The target is UbiX, a bacterial flavin prenyltransferase, which attaches a prenyl group to a flavin to make a cofactor for other enzymes.

Target sequence: MTRPRRLVLAATGASGAAYAKRALSLLSRALDDPGTRGRLEVDWVVSSTAPQVWQAELDEALPASFPNLRRWDRHDFNAPFASGSNAPDAVVLMPCSMSNLARVAHGGGDDLIARACEVALKERKTLILVVRETPLSLVHLRNMVAATEAGAIILPAVPSFYSGVHTLEQALDTVVARVFDRAGLQDLRELHDGGAFELHRRWGAPA

The site is a patch of helices and loops with a polar center, flanked by arginines and small hydrophobic side chains. The binder is a 74-residue helical miniprotein.

Starting binder sequence: SIEKLLASFSQSVKDPDIYRAMERAAELYLAGKAGSPEYEEAAQRLRDLGQAAADDGDDDDEERVEFFLSVLNN

This is the structural model for those sequences.
């Protein structure tokens, strides 16, 4: 029996709370299906600033929980993904602040998000940084190079528009679908209907 | 709004110099002075304070400064 794929999703203090909300909502709904619960486990954590970003951008409080997802306080090092012996298959920072990019690039930070990134890199697991900042400074660009050299994937929060994008949700999904693909979730049918994977498949088929 | 975000940070920003710098930058922004030398000086001071917080290991205030400035700069 194949063990479930384990994903950690971290929302940090950059513009783009909508990406985090869309991804968490899609994952929560997908895990309503018992077949998916045998194939996927999702942990999530937020930086200290992320709730304020969420409120400012979405005009609502960050939810305390999402059904089927396990939330961790960013200072709770009892989380299984804080140990290399329990390294997740993928860690996603979405959105990824320039502050967290710098920590990944240089091995800094003392919270659970920084630890999850460190574990992913040292155990050669997938680390995806959905960076958002505009314009980019030279320091930001150099940090992206350094993070890439360390083994992270820089996946900017930059929508594509050739997929028939007519709504904000569809634009968000052009990024979220790429994140899910790179995190190894491309085969989860429950993410396809009306979600990010359906847009990706429509424009990327038959590839 | 900027005022609501600033009020939210009054409860969470640890360094009073950072909060005061946020207030100054917001004041200039709301007065329609974005892009002025006065505003750019205030924004740079706030960035410098955020970097100093990061150098001292206060990553929370660094990220708060990052987001606050992104809202002001649209």
């Amino acid at each position: 029996m194949t063990r479930p794929r384990r994903l950690v999703l971290a929302a940090t203090g950059a513009s783009g709370a909508a990406y985090a909300k869309r991804a968490l909502s899609l994952l929560s709904r997908a895990l309503d299906d018992p077949g998916t619960r045998g194939r996927l486990e999702v942990d999530w954590v937020v930086s200290s600033t992320a709730p304020q970003v969420w409120q400012a951008e979405l005009d609502e409080a960050l939810p305390a929980s999402f059904p089927n997802l396990r939330r961790w306080d960013r200072h709770d090092f009892n989380a299984p993904f804080a140990s290399g012996s329990n390294a997740p298959d993928a860690v996603v920072l979405m959105p990824c602040s320039m502050s967290n990019l710098a920590r990944v690039a240089h091995g800094g930070g003392d919270d659970l998000i920084a630890r999850a990134c460190e574990v992913a890199l040292k155990e050669r697991k997938t680390l995806i940084l959905v960076v958002r900042e505009t314009p980019l400074s030279l320091v930001h660009l150099r940090n992206m190079v350094a993070a890439t050299e360390a083994g992270a994937i820089i996946l900017p929060a930059v929508p594509s528009f050739y997929s028939g994008v007519h709504t904000l949700e569809q634009a968000l999904d052009t990024v979220v679908a790429r994140v899910f693909d790179r995190a190894g979730l491309q085969d989860l049918r429950e993410l396809h209907d009306g979600g990010a994977f359906e847009l990706h498949r429509r424009w990327g088929a038959p590839a | 709004s900027i005022e609501k975000l600033l009020a939210s940070f009054s409860q969470s920003v640890k360094d009073p110099d950072i909060y005061r710098a946020m207030e100054r930058a917001a004041e200039l922004y709301l007065a329609g002075k974005a892009g002025s030398p006065e505003y750019e000086e205030a924004a740079q001071r706030l960035r410098d304070l955020g970097q100093a917080a990061a150098d001292d290991g206060d990553d929370d205030d660094e990220e708060r400064v990052e987001f606050f400035l992104s809202v002001l700069n649209n």

All structures here are models, and every effect on binding is a prediction drawn from them, not a measurement.

At the start, most contacts come from the binder's fourth helix. Its Glu63 sits among the target's Gly13, Ser47, Thr49, Ser97 and Asn100, while the binder's first helix rests against the target's Gln52. Each trial alters the best design so far, called the parent sequence.

## Trial 1: D59Y and R64K

The way I read the prediction, D59Y with R64K is a gain for binding. Both changes lie in the fourth helix. The binder's Asp59 forms a salt bridge with the target's Arg103 but sits near the like-charged Asp110. Tyr59 gives up both the bridge and the repulsion, and lies against Arg103 and Gly109. The binder's Arg64 simply rests on the target's Thr49, whereas Lys64 also hydrogen-bonds to it and to Ser48. Either change could be responsible, and both are carried forward.

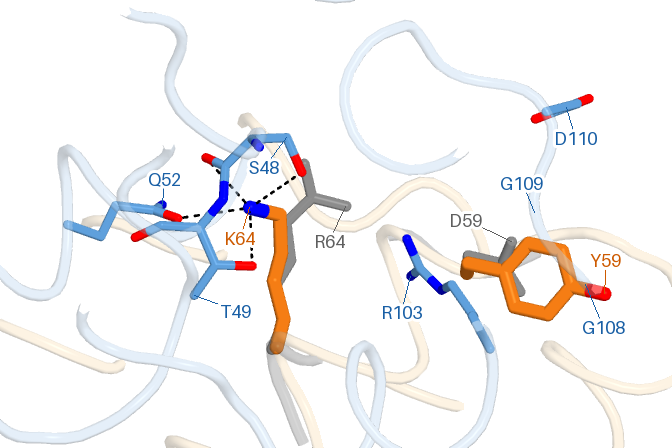
D59Y and R64K near the target's Ser48, Thr49, Arg103 and Gly109, with old side chains gray, new ones orange and target residues blue. These views use one predicted model apiece and draw its polar contacts as dashes; only those that persist from model to model count as bonds in the text.

## Trial 2: D60Q and E62N

For D60Q with E62N, predicted binding is far lower. In the parent sequence, Asp60 pairs with the target's Arg74 and hydrogen-bonds to Ser48, while Glu62 hydrogen-bonds to the target's Ser99. The variant cannot be placed reliably, so its contacts are unknown. Neutral amides cannot form salt bridges, which may be part of the cost.

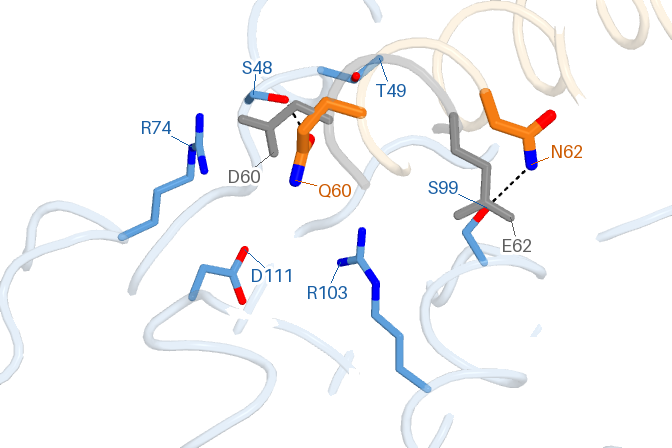
D60Q and E62N with the target's Ser48, Arg74 and Ser99.

## Trial 3: F67M and N74Q

In silico, the affinity of the F67M and N74Q variant declines relative to the parent sequence. The binder's Phe67 covers the target's Ala14, Val53 and Ala56. Met67 keeps Val53 but shifts toward Thr49 and Gln52, while Gln74, at the binder's tip, only grazes the target's Arg132. A flexible chain may cover this hydrophobic patch less well than a ring.

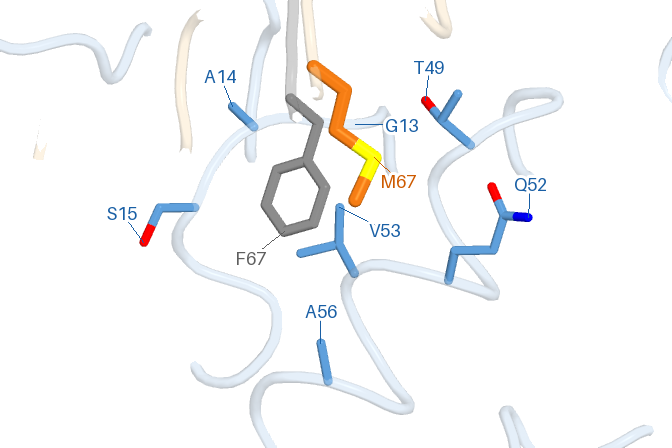
F67M with the target's Ala14, Thr49, Gln52, Val53 and Ala56.

## Trial 4: S8A and Y59K

The binder bearing S8A and Y59K is predicted to engage the target less tightly than the parent sequence does. Lys59 puts a positive charge beside the target's Arg103 and loses touch with Gly109. In the first helix, Ala8 still meets the target's Gln52, but the hydrogen bonds to it from binder positions 8 and 12 disappear. Repulsion and lost bonding could both contribute.

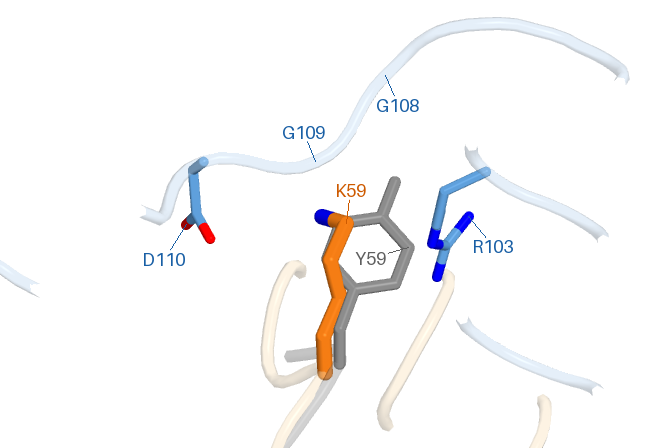
Y59K beside the target's Arg103 and Gly109.

## Trial 5: Y59M and K64A

As I read the model, Y59M with K64A is a non-event for binding. Met59 keeps tyrosine's contacts with the target's Arg103 and Gly109 and extends to Asp111 and Ala114. Ala64 loses lysine's side-chain hydrogen bonds, leaving a backbone bond to the target's Thr49. Either those bonds are worth little or methionine makes up for them. The parent sequence stays.

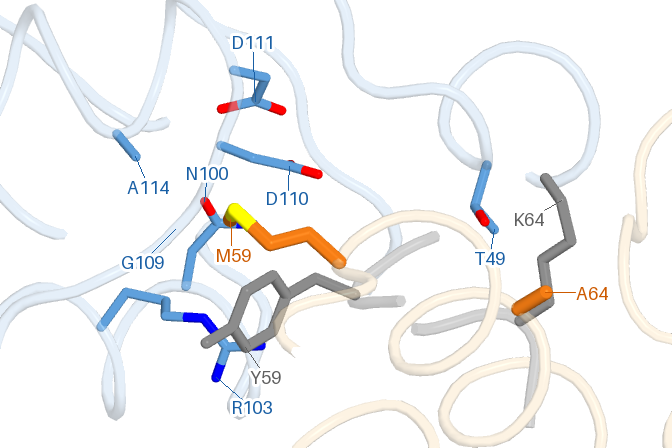
Y59M and K64A with the target's Thr49, Arg103, Gly109, Asp111 and Ala114.

## Trial 6: F9Q and S12G

For F9Q with S12G, computed binding is much lower. In the parent sequence, Phe9 leans on the target's Gln52 and Ser12 hydrogen-bonds to it. No trustworthy arrangement emerges for the variant. Losing the ring and the hydroxyl may undo this contact, and glycine could also loosen the first helix.

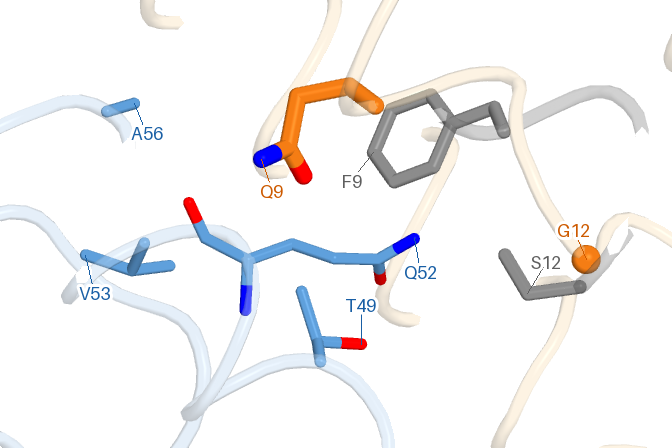
F9Q and S12G near the target's Gln52, with the variant laid onto the earlier design's pose.

## Trial 7: Q11E and S70D

In silico, the affinity of the Q11E and S70D variant improves over the parent sequence. Neither binder position starts with a lasting target contact, and Glu11 gains none. Asp70, late in the fourth helix, forms a salt bridge with the target's Arg132, though it also approaches the like-charged Glu133. The bridge is a plausible explanation, but this pairing cannot exclude a role for Glu11. Both changes are kept.

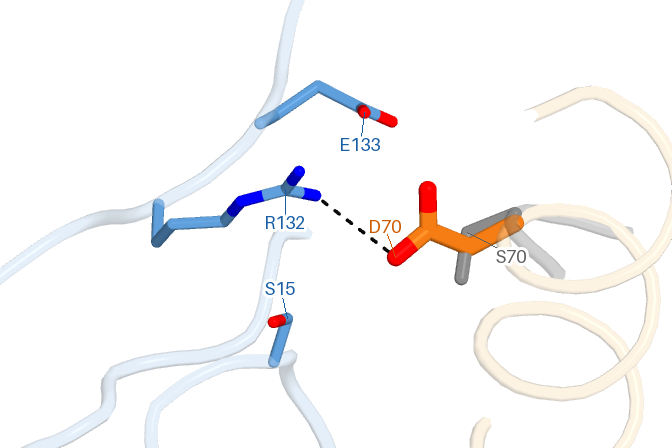
S70D beside the target's Arg132 and Glu133.

## Trial 8: E63N and F67W

The binder bearing E63N and F67W is expected to engage the target far less tightly than the parent sequence does. The binder's Glu63 hydrogen-bonds to the target's Ser47, Thr49, Ser97, Asn100 and the backbone of Gly13. Asparagine is shorter and uncharged, so it probably cannot reproduce that network. Tryptophan may also crowd the patch around the target's Val53. With the variant's placement uncertain, both ideas remain inferences.

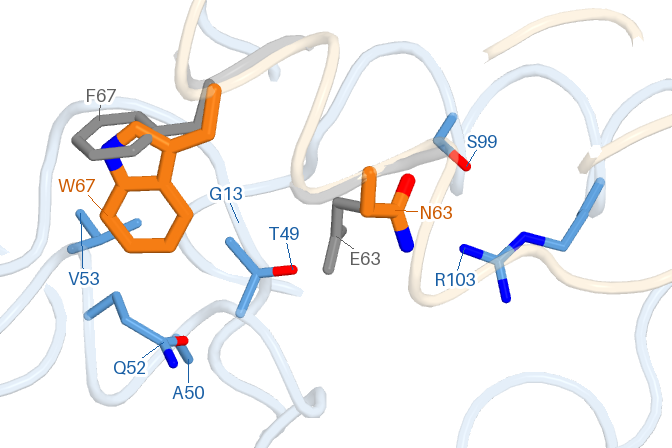
E63N and F67W near the target's Gly13, Thr49 and Val53, with the variant laid onto the earlier design's pose.

## Trial 9: D60L and K64Q

The way I see the prediction, D60L with K64Q is a large loss for binding, and no dependable pose is found. Leucine cannot replace Asp60's salt bridge to the target's Arg74, and glutamine may not match Lys64's bonds to the target's Ser48 and Thr49. Since alanine at 64 is tolerated in trial 5, suspicion falls more on position 60.

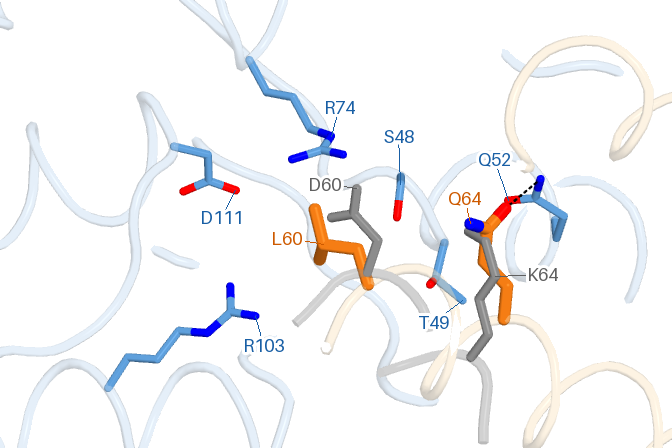
K64Q and D60L with the target's Ser48, Thr49 and Arg74.

## Trial 10: Y59D and K64L

For Y59D with K64L, modelled binding is far lower. Asp59 regains its salt bridge to the target's Arg103, along with its unfavorable closeness to Asp110. Leu64 only brushes the target's Thr49 and Gln52 and has no polar tip to bond with. The drop may combine a poorer residue at 59 with a bulky hydrophobic group on a polar surface.

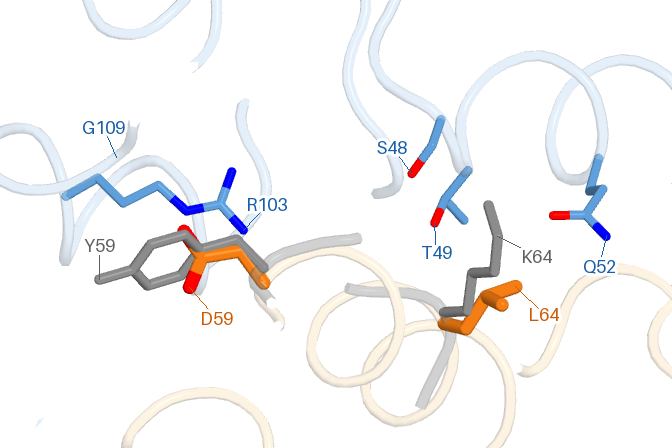
Y59D and K64L with the target's Thr49, Gln52 and Arg103.

## Trial 11: Y59M and F67Y

In silico, the affinity of the Y59M and F67Y variant is on par with the parent sequence. Met59 holds the target's Arg103 but not Gly109. Tyr67 keeps Val53, trades Ala56 for Ala14 and Ser15, and hydrogen-bonds to the target's Glu57. A similar ring seems acceptable here, although the pair offers no net benefit and is not adopted.

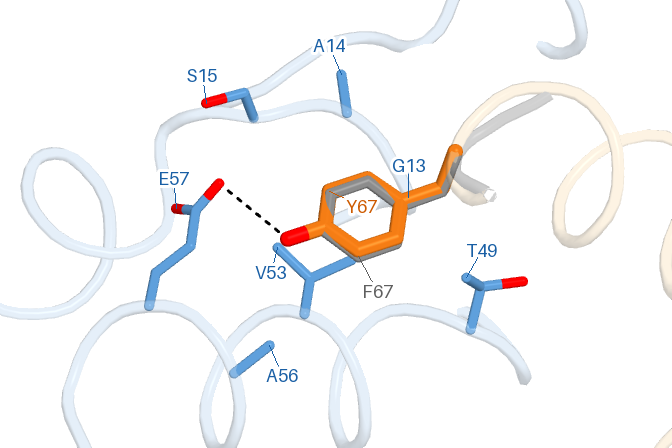
F67Y with the target's Ala14, Ser15, Val53 and Glu57.

## Trial 12: E63D and E66Y

The binder bearing E63D and E66Y is predicted to engage the target much less tightly than the parent sequence does, and its position on the target is unresolved. Asp63 keeps the charge but is one carbon shorter, perhaps too short for the polar center. Tyr66 removes a glutamate that hydrogen-bonds to the backbone of the target's Met98 and Ser99. Backbone amides suit a carboxylate well, so either change could be costly.

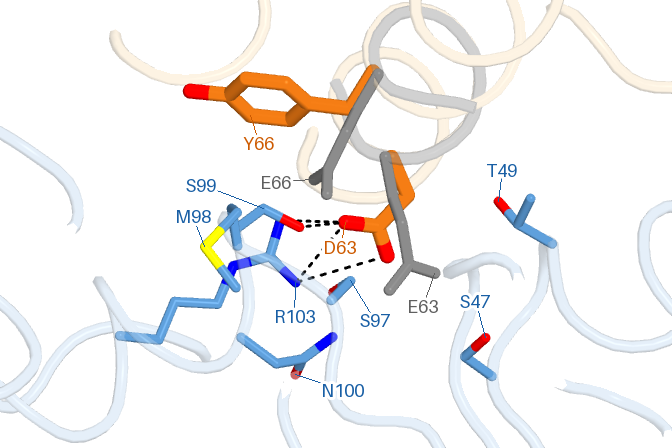
E63D and E66Y with the target's Ser47, Thr49, Ser97, Met98 and Ser99.

## Trial 13: Y29K and R47E

As I read the prediction, Y29K with R47E is a gain for binding. These positions, in the binder's second and third helices, make no persistent target contact before or after. The only addition is a backbone hydrogen bond between the binder's Ser8 and the target's Gln52, so the contacts hardly explain the result. Both changes enter the parent sequence.

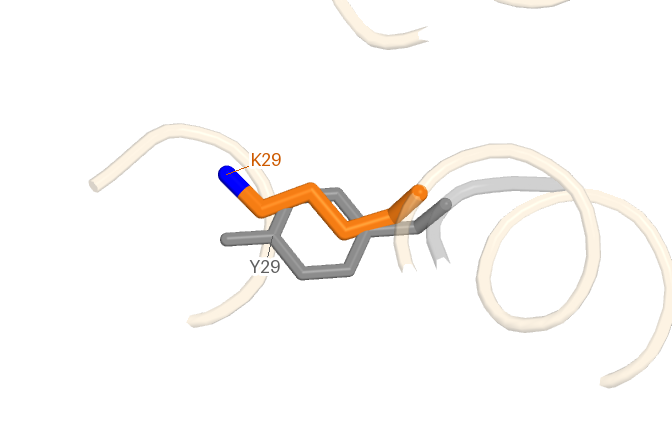
Y29K, with no target residue close enough to be drawn.

## Trial 14: S8H and D60Y

For S8H with D60Y, predicted binding is far lower, and the model cannot settle on a placement. Histidine adds bulk where the binder's Ser8 meets the target's Gln52, and tyrosine removes Asp60's pairing with the target's Arg74. Glutamine, leucine and tyrosine at 60 all accompany large losses, which points to the aspartate even though it is never changed alone.

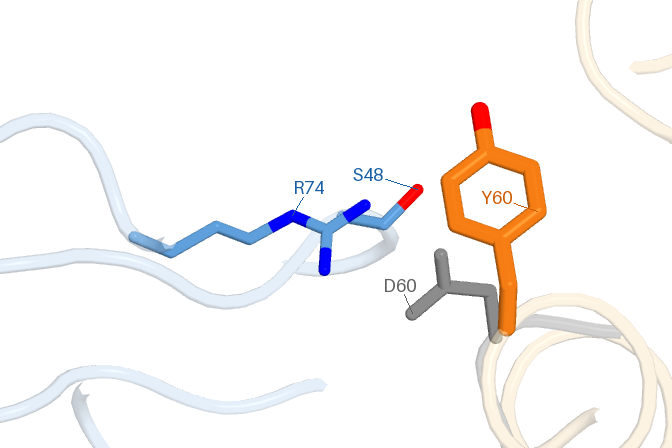
D60Y near the target's Ser48 and Arg74, with the variant laid onto the earlier design's pose.

## Trial 15: R45D and Y59M

In silico, the affinity of the R45D and Y59M variant declines relative to the parent sequence. Met59 again keeps the target's Arg103 and loses Gly109, as it does without net cost in trial 11. Binder position 45, in the third helix, has no lasting target contact either way. It may act indirectly, but the contacts leave this loss unexplained.

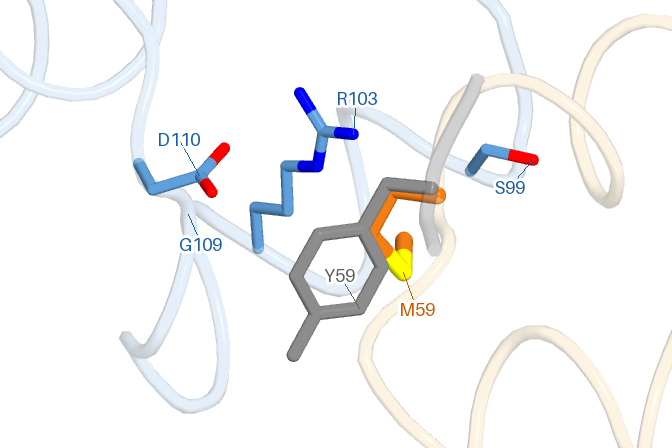
Y59M beside the target's Arg103 and Gly109.

## Trial 16: L5K and K64R

The binder bearing L5K and K64R is expected to engage the target less tightly than the parent sequence does. Arg64 hydrogen-bonds to the target's Ser48 and Gln52 but lacks lysine's bonds to Thr49 and the Ser48 backbone. In the first helix, Leu5 only skims the target, whereas Lys5 settles against its Ala56, which the binder's Phe67 no longer reaches. Either shift could account for the decline.

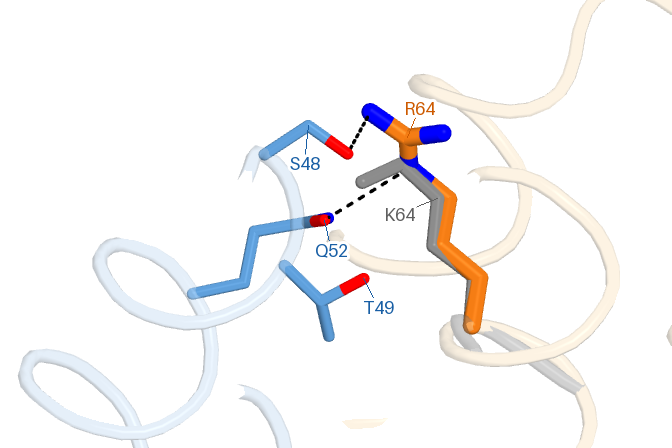
K64R with the target's Ser48, Thr49 and Gln52.

## Trial 17: Y59D and D70S

The way I read the model, Y59D with D70S is a loss for binding. Both changes restore starting residues. Asp59 again pairs with the target's Arg103 while sitting near Asp110, and Ser70 gives up the salt bridge to the target's Arg132. This variant alone cannot show which matters more.

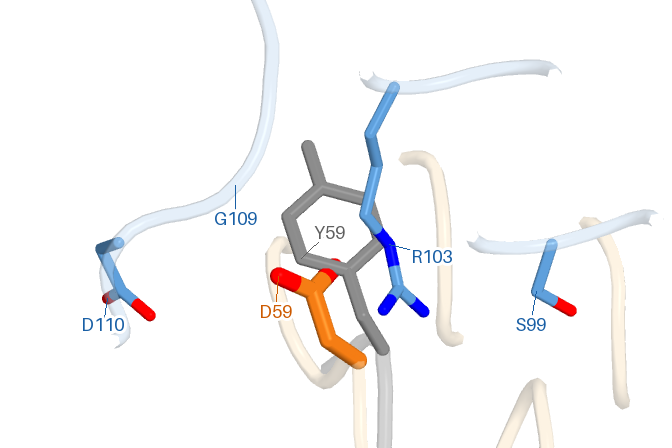
Y59D with the target's Arg103, Gly109 and Asp110.

## Trial 18: Y59F and D70S

For Y59F with D70S, predicted binding is steady, and the parent sequence stays. Phe59 lies against the target's Arg103, Gly108 and Gly109, while Ser70 again lacks the bridge to Arg132. This variant differs from the previous one only at 59, so phenylalanine is favored over aspartate there, perhaps because a neutral ring covers the surface without repelling Asp110. The Asp70 bridge is either a modest contributor or is offset by phenylalanine.

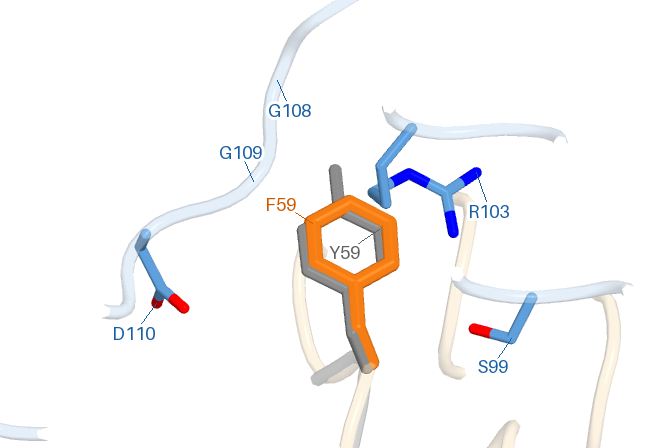
Y59F with the target's Arg103, Gly108 and Gly109.

## What the target wants

The best design comes from trial 13 and carries Q11E, Y29K, R47E, D59Y, R64K and S70D. It is predicted to bind far better than the starting design, with a confidently modelled interface.

Final binder sequence: SIEKLLASFSESVKDPDIYRAMERAAELKLAGKAGSPEYEEAAQRLEDLGQAAADDGDYDDEEKVEFFLDVLNN

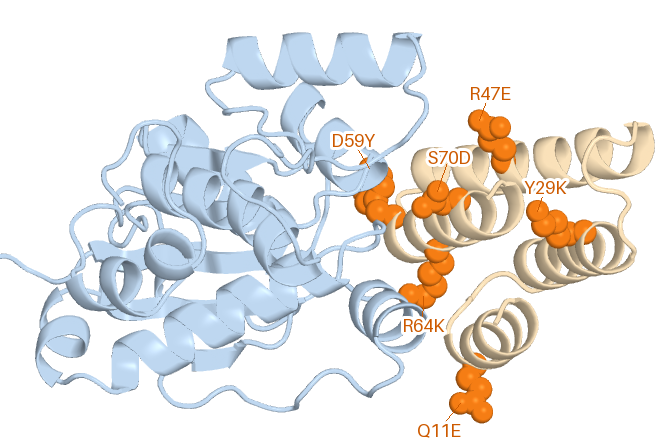
The final complex, with the target pale blue, the binder pale orange and side chains that differ from the start as orange spheres.

Because the changes come in pairs, most preferences are inferred. The predictions favor keeping an acidic core on the binder's fourth helix: Glu63 reaching into the target's polar center, Asp60 facing Arg74, Glu66 against the backbone of Met98 and Ser99, and Glu62 beside Ser99. Every variant that shortens or neutralizes one of these fares far worse.

Around that core, they favor a large uncharged side chain at binder position 59, against the target's Arg103 and Gly109. Tyrosine and phenylalanine both serve, and methionine often does. Position 67 suits phenylalanine or tyrosine over the target's Val53. Lysine is the best-supported choice at 64, beside the target's Ser48 and Thr49, though alanine can be tolerated. Aspartate at 70 offers a dispensable bridge to the target's Arg132, and the binder's Ser8, Phe9 and Ser12 are best left against the target's Gln52.

The predictions argue against either charge at 59, leucine or arginine at 64, and methionine or tryptophan at 67. A salt bridge alone does not make a residue the better choice, as Asp59 shows, so weigh each side chain against all of its neighbors on the target.